Side-chain changes in a minibinder against a GspG-related protein

The target was the general secretion pathway GspG-related transmembrane protein from Burkholderiales.

Target sequence: MLLGALGHQLRVGLEHIRDALDAYKRAVDTGEIQSPGTLSGYPPTLATLVNGVPSARDPDHHRLYFLRAIPRDPFAPASQTAEQTWAPRSYRSSAEAPQPGDDVYDVHSSSEEVGLDGRPYKQW

Starting binder sequence: SAELHAKFIRASIKIIETAPKEELVDIFVPLRKELKKIILEEEDEESYEQLKALFKEFNDAYNERLQ

In silico complex, binder last:
Amino acid sequence: MLLGALGHQLRVGLEHIRDALDAYKRAVDTGEIQSPGTLSGYPPTLATLVNGVPSARDPDHHRLYFLRAIPRDPFAPASQTAEQTWAPRSYRSSAEAPQPGDDVYDVHSSSEEVGLDGRPYKQW
Amino acid sequence: SAELHAKFIRASIKIIETAPKEELVDIFVPLRKELKKIILEEEDEESYEQLKALFKEFNDAYNERLQ
């Protein structure tokens, strides 16, 4: 029961982060923001999603925010900050060999634990 | 190839350096988009870093023209 609840928390956290990454990318693609720090149009860090980016269309350059807070990976050590709990995957890296890089295209858990469905959490 | 892509970026820099000022935005915007695509597709890490450095020169050339 506890393992199932933690797995659910992980799934929700991944979903929130991925939705925010997609929203950020869409905002770049439509010209609502500029992302000069990355070629891919994905943010350079997860913190960028929380800190926000000045609107390119707003004459007052009010910030657009994509995520209220970075959720924590429930399987990560308590000593890590929420952002540190996630393993980033850059746009140029593959799903089979995810690596950090110039941007954050996706994230995964660093946990070696296996979910109730038999899949390792780091593959979720 | 990375060599051909580097030559293309260098040619693009020269275009930005010499184009009539009133045409710069219309040339820069689509060219920048194409250069980003080429660089992101580069699989060799050393070539990727070389192309990124040239891309910085491309953006710098545009900004200098705006001064």

All structures and binding effects described here were predicted by computation, and none was measured.

1. Our model suggested that E43Y did not appreciably affect recognition of the target. The starting design, with Glu43 in a binder loop, could not be placed reliably on the target. The new tyrosine only grazed target Arg92, apparently too little to matter, and the starting design remained the incumbent.

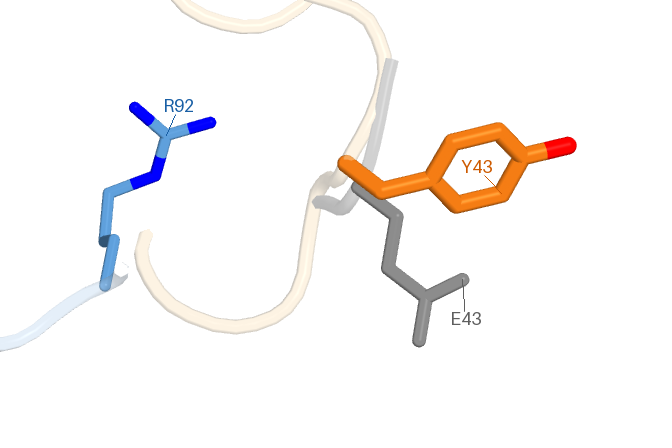
The E43Y change beside target Arg92, with the old side chain in gray, the new one in orange and target residues in blue. These views use one predicted model apiece and draw its polar contacts as dashes; only those that persist from model to model count as bonds in the text.

2. In this binder, E42F reduced predicted binding and was discarded. An aromatic ring replaced an acidic loop residue, but neither version had a dependable binding geometry, so no contact could explain the decline.

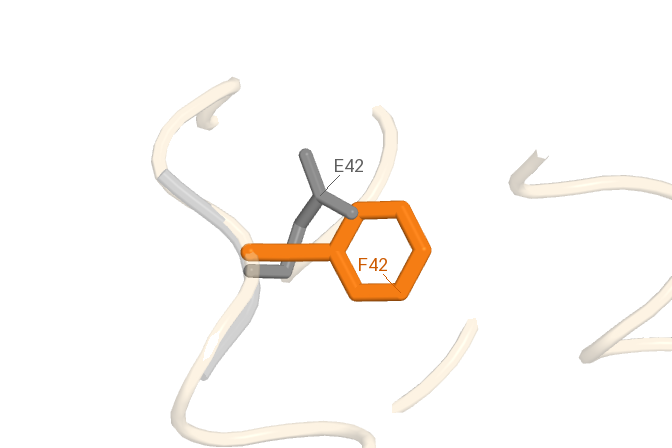
The E42F change, with no target residue near enough to be drawn.

3. Carrying E43R in the loop and Y48F in helix 3, the design was predicted to be a weaker binder than the incumbent. The pair reversed a charge and removed a hydroxyl. Placement on the target stayed uncertain, leaving the cause unresolved, and neither change was kept.

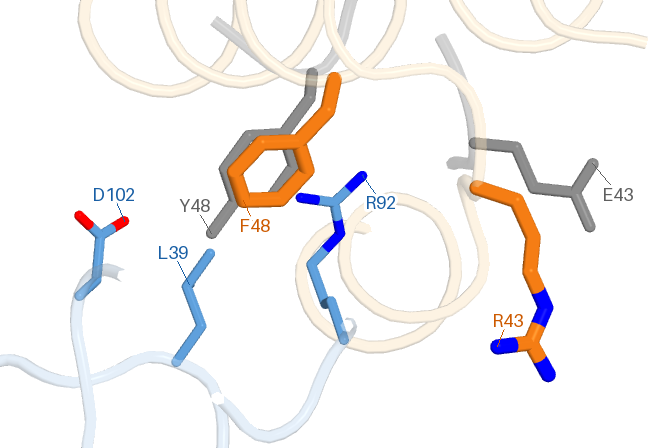
The Y48F and E43R changes, with target Leu39, Arg92 and Asp102.

4. For the variant with V25I and K36S, predicted affinity rose sharply. The binder now adopted a defined position, in which Ile25 rested against target Gln34 and Ser36 against target Leu39, both from helix 2. Shortening the charged lysine may have let the helix approach the nonpolar leucine, while isoleucine offered more packing surface than valine. Their contributions could not be separated, and both entered the new incumbent.

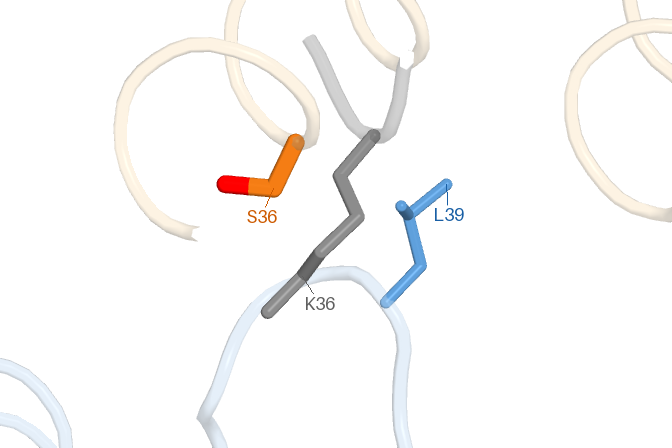
The K36S change beside target Leu39.

5. The binder carrying L40N and Y48F underperformed the incumbent in modelled binding and was set aside. In helix 2, Leu40 had contacted target Leu39, Ser40, Tyr91 and Arg92, whereas the polar Asn40 reached only Leu39 and Tyr91. Binder Phe48 preserved the tyrosine's packing, and binder Arg32 gained a hydrogen bond to the backbone of target Thr38. Reduced packing at position 40 was a plausible cause, although Y48F could also have contributed.

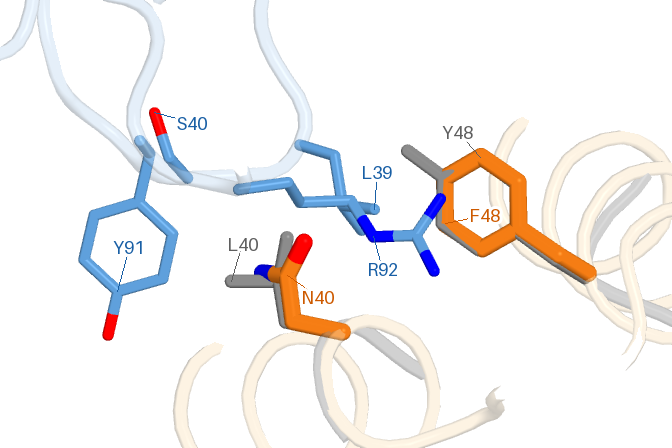
The L40N and Y48F changes, with target Leu39, Ser40, Tyr91 and Arg92.

6. Our model suggested that L66S left recognition essentially unchanged. Near the end of helix 3, Leu66 had only brushed target Gln34, and serine made no lasting contact. Packing between binder Ser36 and target Leu39 also lapsed without evident cost. The incumbent stood.

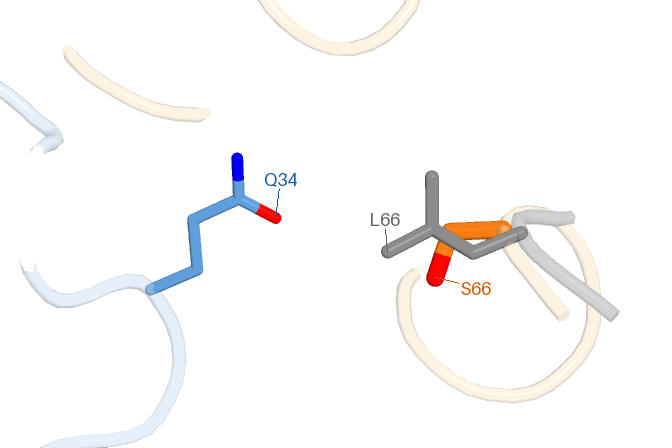
The L66S change beside target Gln34.

7. Together, K52R and F55V greatly reduced predicted binding and were rejected. Both original helix 3 residues had lain against target Leu39, and Lys52 had formed a salt bridge with target Asp102. The variant could no longer be positioned reliably. Valine may have been too small to cover the leucine, or arginine, despite conserving the charge, may have fitted poorly.

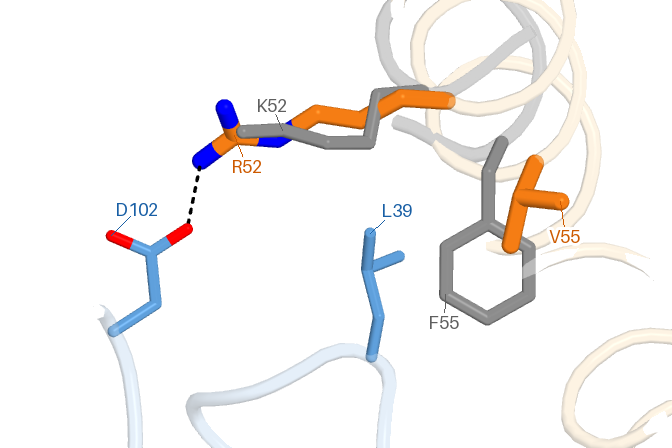
The K52R and F55V changes, with target Leu39 and Asp102.

8. Carrying N63D, the design was expected to bind much like the incumbent, which was retained. In helix 3, Asn63 had formed a hydrogen bond with target Ser35, which aspartate merely skimmed. That bond therefore seemed to contribute little, as is common where water competes for polar groups.

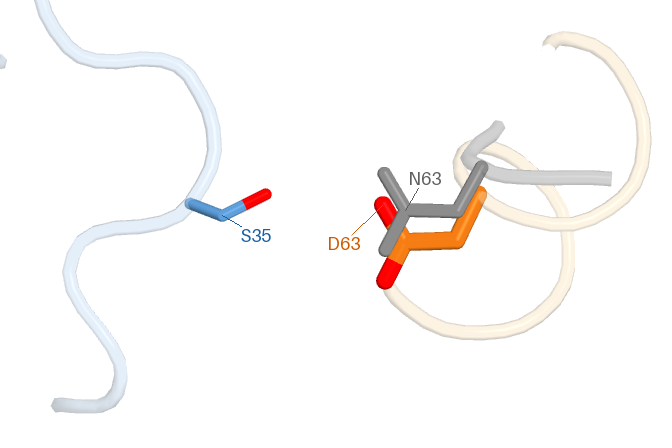
The N63D change beside target Ser35.

9. For the V29K variant, computed affinity fell steeply. In helix 2, Val29 had sat against target Gly31, whereas lysine made only glancing contact with target Thr30 and Gly31. Binder Ile25 and Tyr62 lost their contacts with target Gln34, although binder Tyr48 gained a hydrogen bond to target Asp102. A close approach to glycine probably suited a compact nonpolar residue better than a long charged one, and valine was kept.

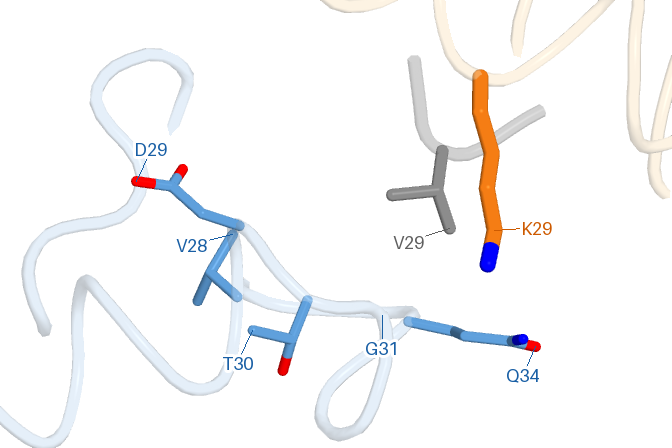
The V29K change, with target Val28, Asp29, Thr30, Gly31 and Gln34.

10. The binder carrying R32K and F55L fell far short of the incumbent in predicted binding and was dropped. From helix 2, Arg32 had hydrogen-bonded to the backbone of target Val28, Ile33 and Gln34 and packed against Gln34 and Pro36, while binder Phe55 had covered target Leu39. The variant had no well-defined placement. Lysine offers fewer hydrogen-bond donors than arginine and leucine less surface than phenylalanine, so either change could have been responsible.

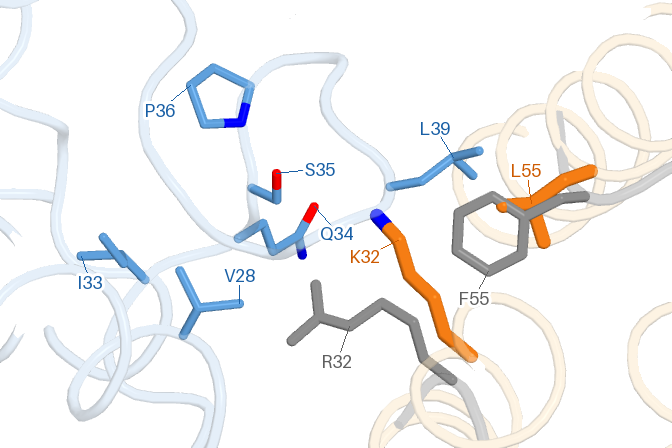
The R32K and F55L changes, with target Val28, Ile33, Gln34, Ser35, Pro36 and Leu39.

11. Our model suggested that S36I with Y48W severely hindered recognition. Binder Ser36 and Tyr48 had both touched target Leu39, and the tyrosine had also met target Arg92. With both enlarged, no reliable arrangement emerged, perhaps because one or both crowded the leucine. Neither was adopted.

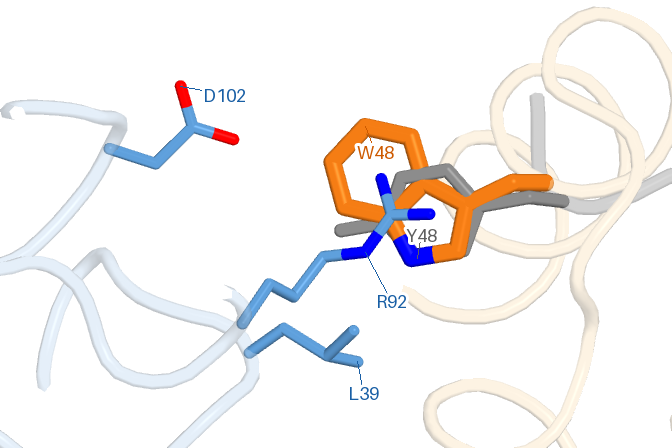
The Y48W change, with target Leu39, Arg92 and Asp102.

12. In this binder, L40F boosted predicted binding and gave a new incumbent. Phenylalanine met the same target residues as leucine (Leu39, Ser40, Tyr91 and Arg92), and its broad ring may have fitted them more closely. Binder Arg32 gained a hydrogen bond to the backbone of target Leu39 but approached the like-charged target Lys25. Target Gln34 gained packing from binder Leu66 while losing packing from Ile25 and a hydrogen bond from Tyr62, and a backbone hydrogen bond between binder Glu42 and target Arg92 disappeared. The benefit may thus have owed something to this wider rearrangement.

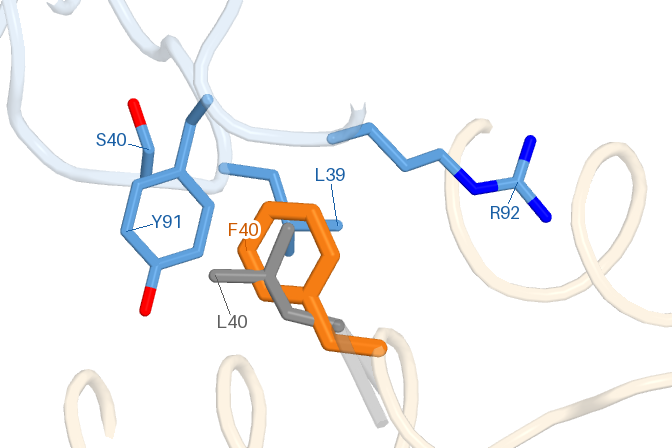
The L40F change, with target Leu39, Ser40, Tyr91 and Arg92.

13. Carrying L35I and N59S, the design was predicted to be a stronger binder and became the incumbent. Position 35 in helix 2 had no persistent target contact before or after. In helix 3, Ser59 gave up the asparagine's faint contact with target Pro36 and Gly37. Binder Phe55 gained packing against target Thr38, suggesting an indirect adjustment, but the changed residues' own contacts did not explain the improvement.

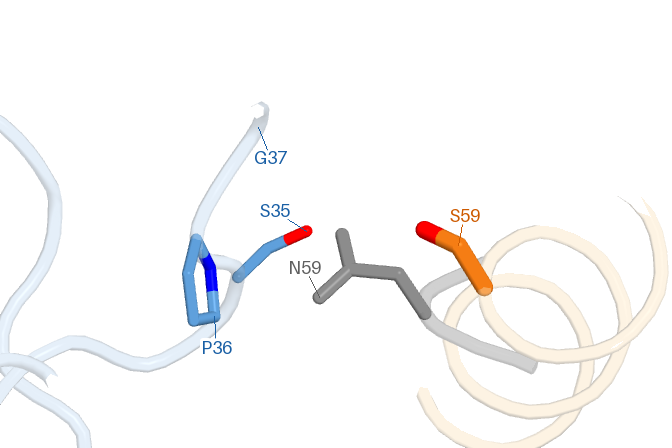
The N59S change, with target Ser35, Pro36 and Gly37.

14. For the variant with Y48N and L66F, predicted affinity dropped far below the incumbent's. Asn48 lost the tyrosine's packing against target Arg92, and binder position 66 moved from target Gln34 to Ala56 and His61, forming a backbone hydrogen bond with the latter. Binder Arg32 and Ser59 gained hydrogen bonds, but the salt bridges from binder Arg32 to target Asp29 and binder Glu45 to target Arg92 broke. The binder appeared to have shifted to a less favorable position, and the pair was discarded.

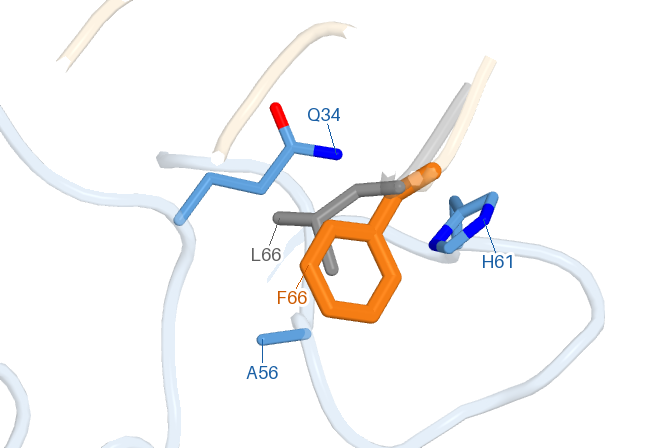
The L66F change, with the old binder laid onto the new pose beside target Gln34, Ala56 and His61.

15. The binder carrying F40K and D60K roughly matched the incumbent in modelled binding and did not replace it. Lys40 kept only the packing against target Tyr91, and position 60 in helix 3 still made no stable contact. Binder Arg32 and Lys33 released target Asp29, and binder Ser36 lost its hydrogen bond to the backbone of target Leu39. New hydrogen bonds from binder Ser59 to the backbone of target Ser35 and Pro36, with packing of binder Asn63 against target Gln34, may have compensated.

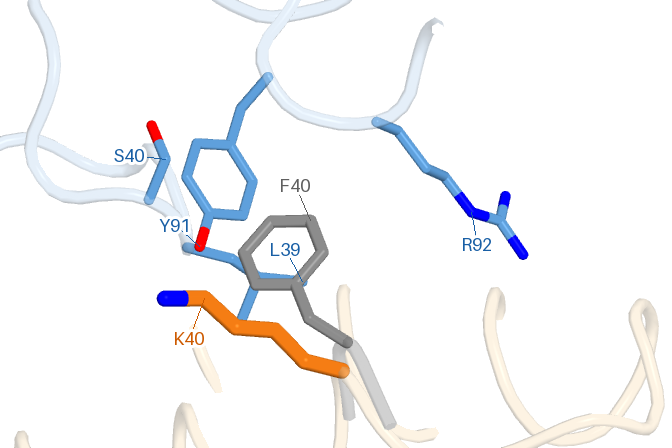
The F40K change, with target Leu39, Ser40, Tyr91 and Arg92.

16. Our model suggested that F28Y made little difference to recognition. Either ring at this helix 2 position lay against target Pro36, so the added hydroxyl apparently offered nothing further, and phenylalanine stayed.

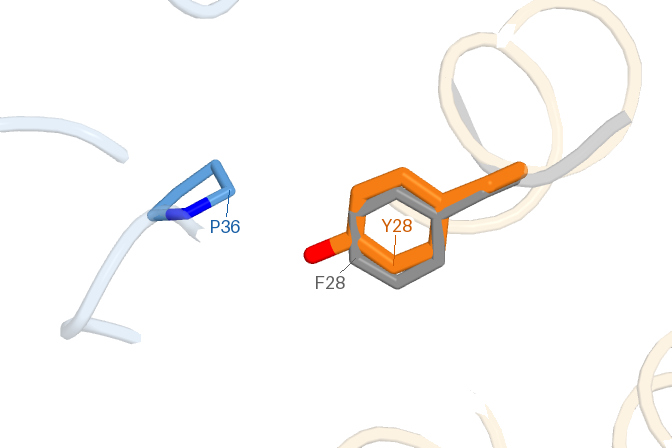
The F28Y change beside target Pro36.

17. In combination, Y48D and F55Y sharply reduced predicted binding and were not retained. Binder Tyr48 had rested on target Arg92, and binder Phe55 on target Thr38 and Leu39, but the variant lacked any dependable placement. Although aspartate might have paired with the arginine, losing the ring at position 48 or bringing a hydroxyl toward the leucine probably cost more.

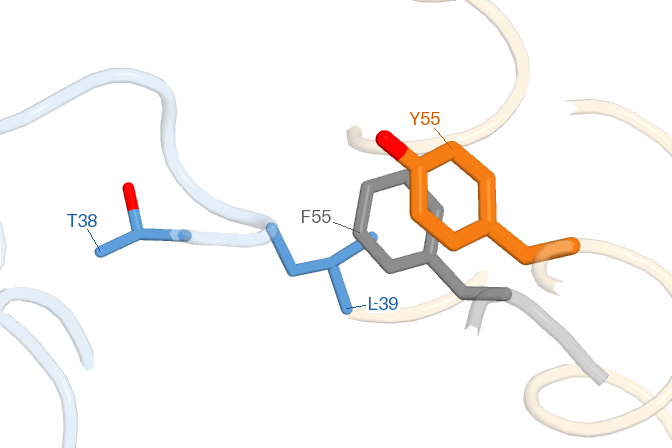
The F55Y change beside target Thr38 and Leu39.

The best design overall came from step 13 and carried V25I, L35I, K36S, L40F and N59S. It had a confidently modelled interface and was predicted to bind far better than the starting design.

Final binder sequence: SAELHAKFIRASIKIIETAPKEELIDIFVPLRKEISKIIFEEEDEESYEQLKALFKEFSDAYNERLQ

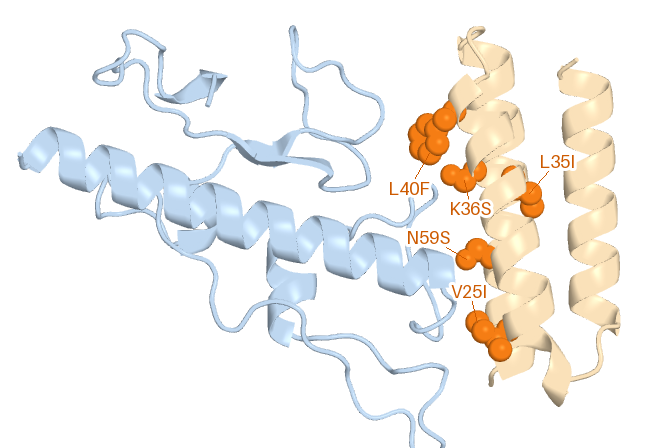
The final complex, with the target in pale blue, the binder in pale orange and side chains that differ from the start as orange spheres.

Taken together, the predictions favored a binder whose helices 2 and 3 surrounded target Leu39 with a small Ser36, nonpolar Ile39, aromatic Phe40 and Phe55, and Lys52, which also paired with target Asp102. Phenylalanine surpassed leucine at position 40, although lysine was tolerated alongside D60K. Target Arg92 was met by the rings of binder Phe40 and Tyr48 and the negative charge of Glu45. The favored binder also kept arginine at position 32 for target Asp29 and the backbone of Leu39, an aromatic ring at 28 for target Pro36, and a compact valine at 29. Binder Ile25 packed against target Ala56, Asp26 paired with target Arg57, and Tyr62 engaged target Gln34, though positions 26, 39, 45 and 62 were never varied.

The predictions disfavored lysine at binder position 29 and, on the evidence of paired changes only, replacing Arg32, Tyr48, Lys52 or Phe55, enlarging Ser36, or placing asparagine at 40. They were largely indifferent to F28Y, N63D and L66S.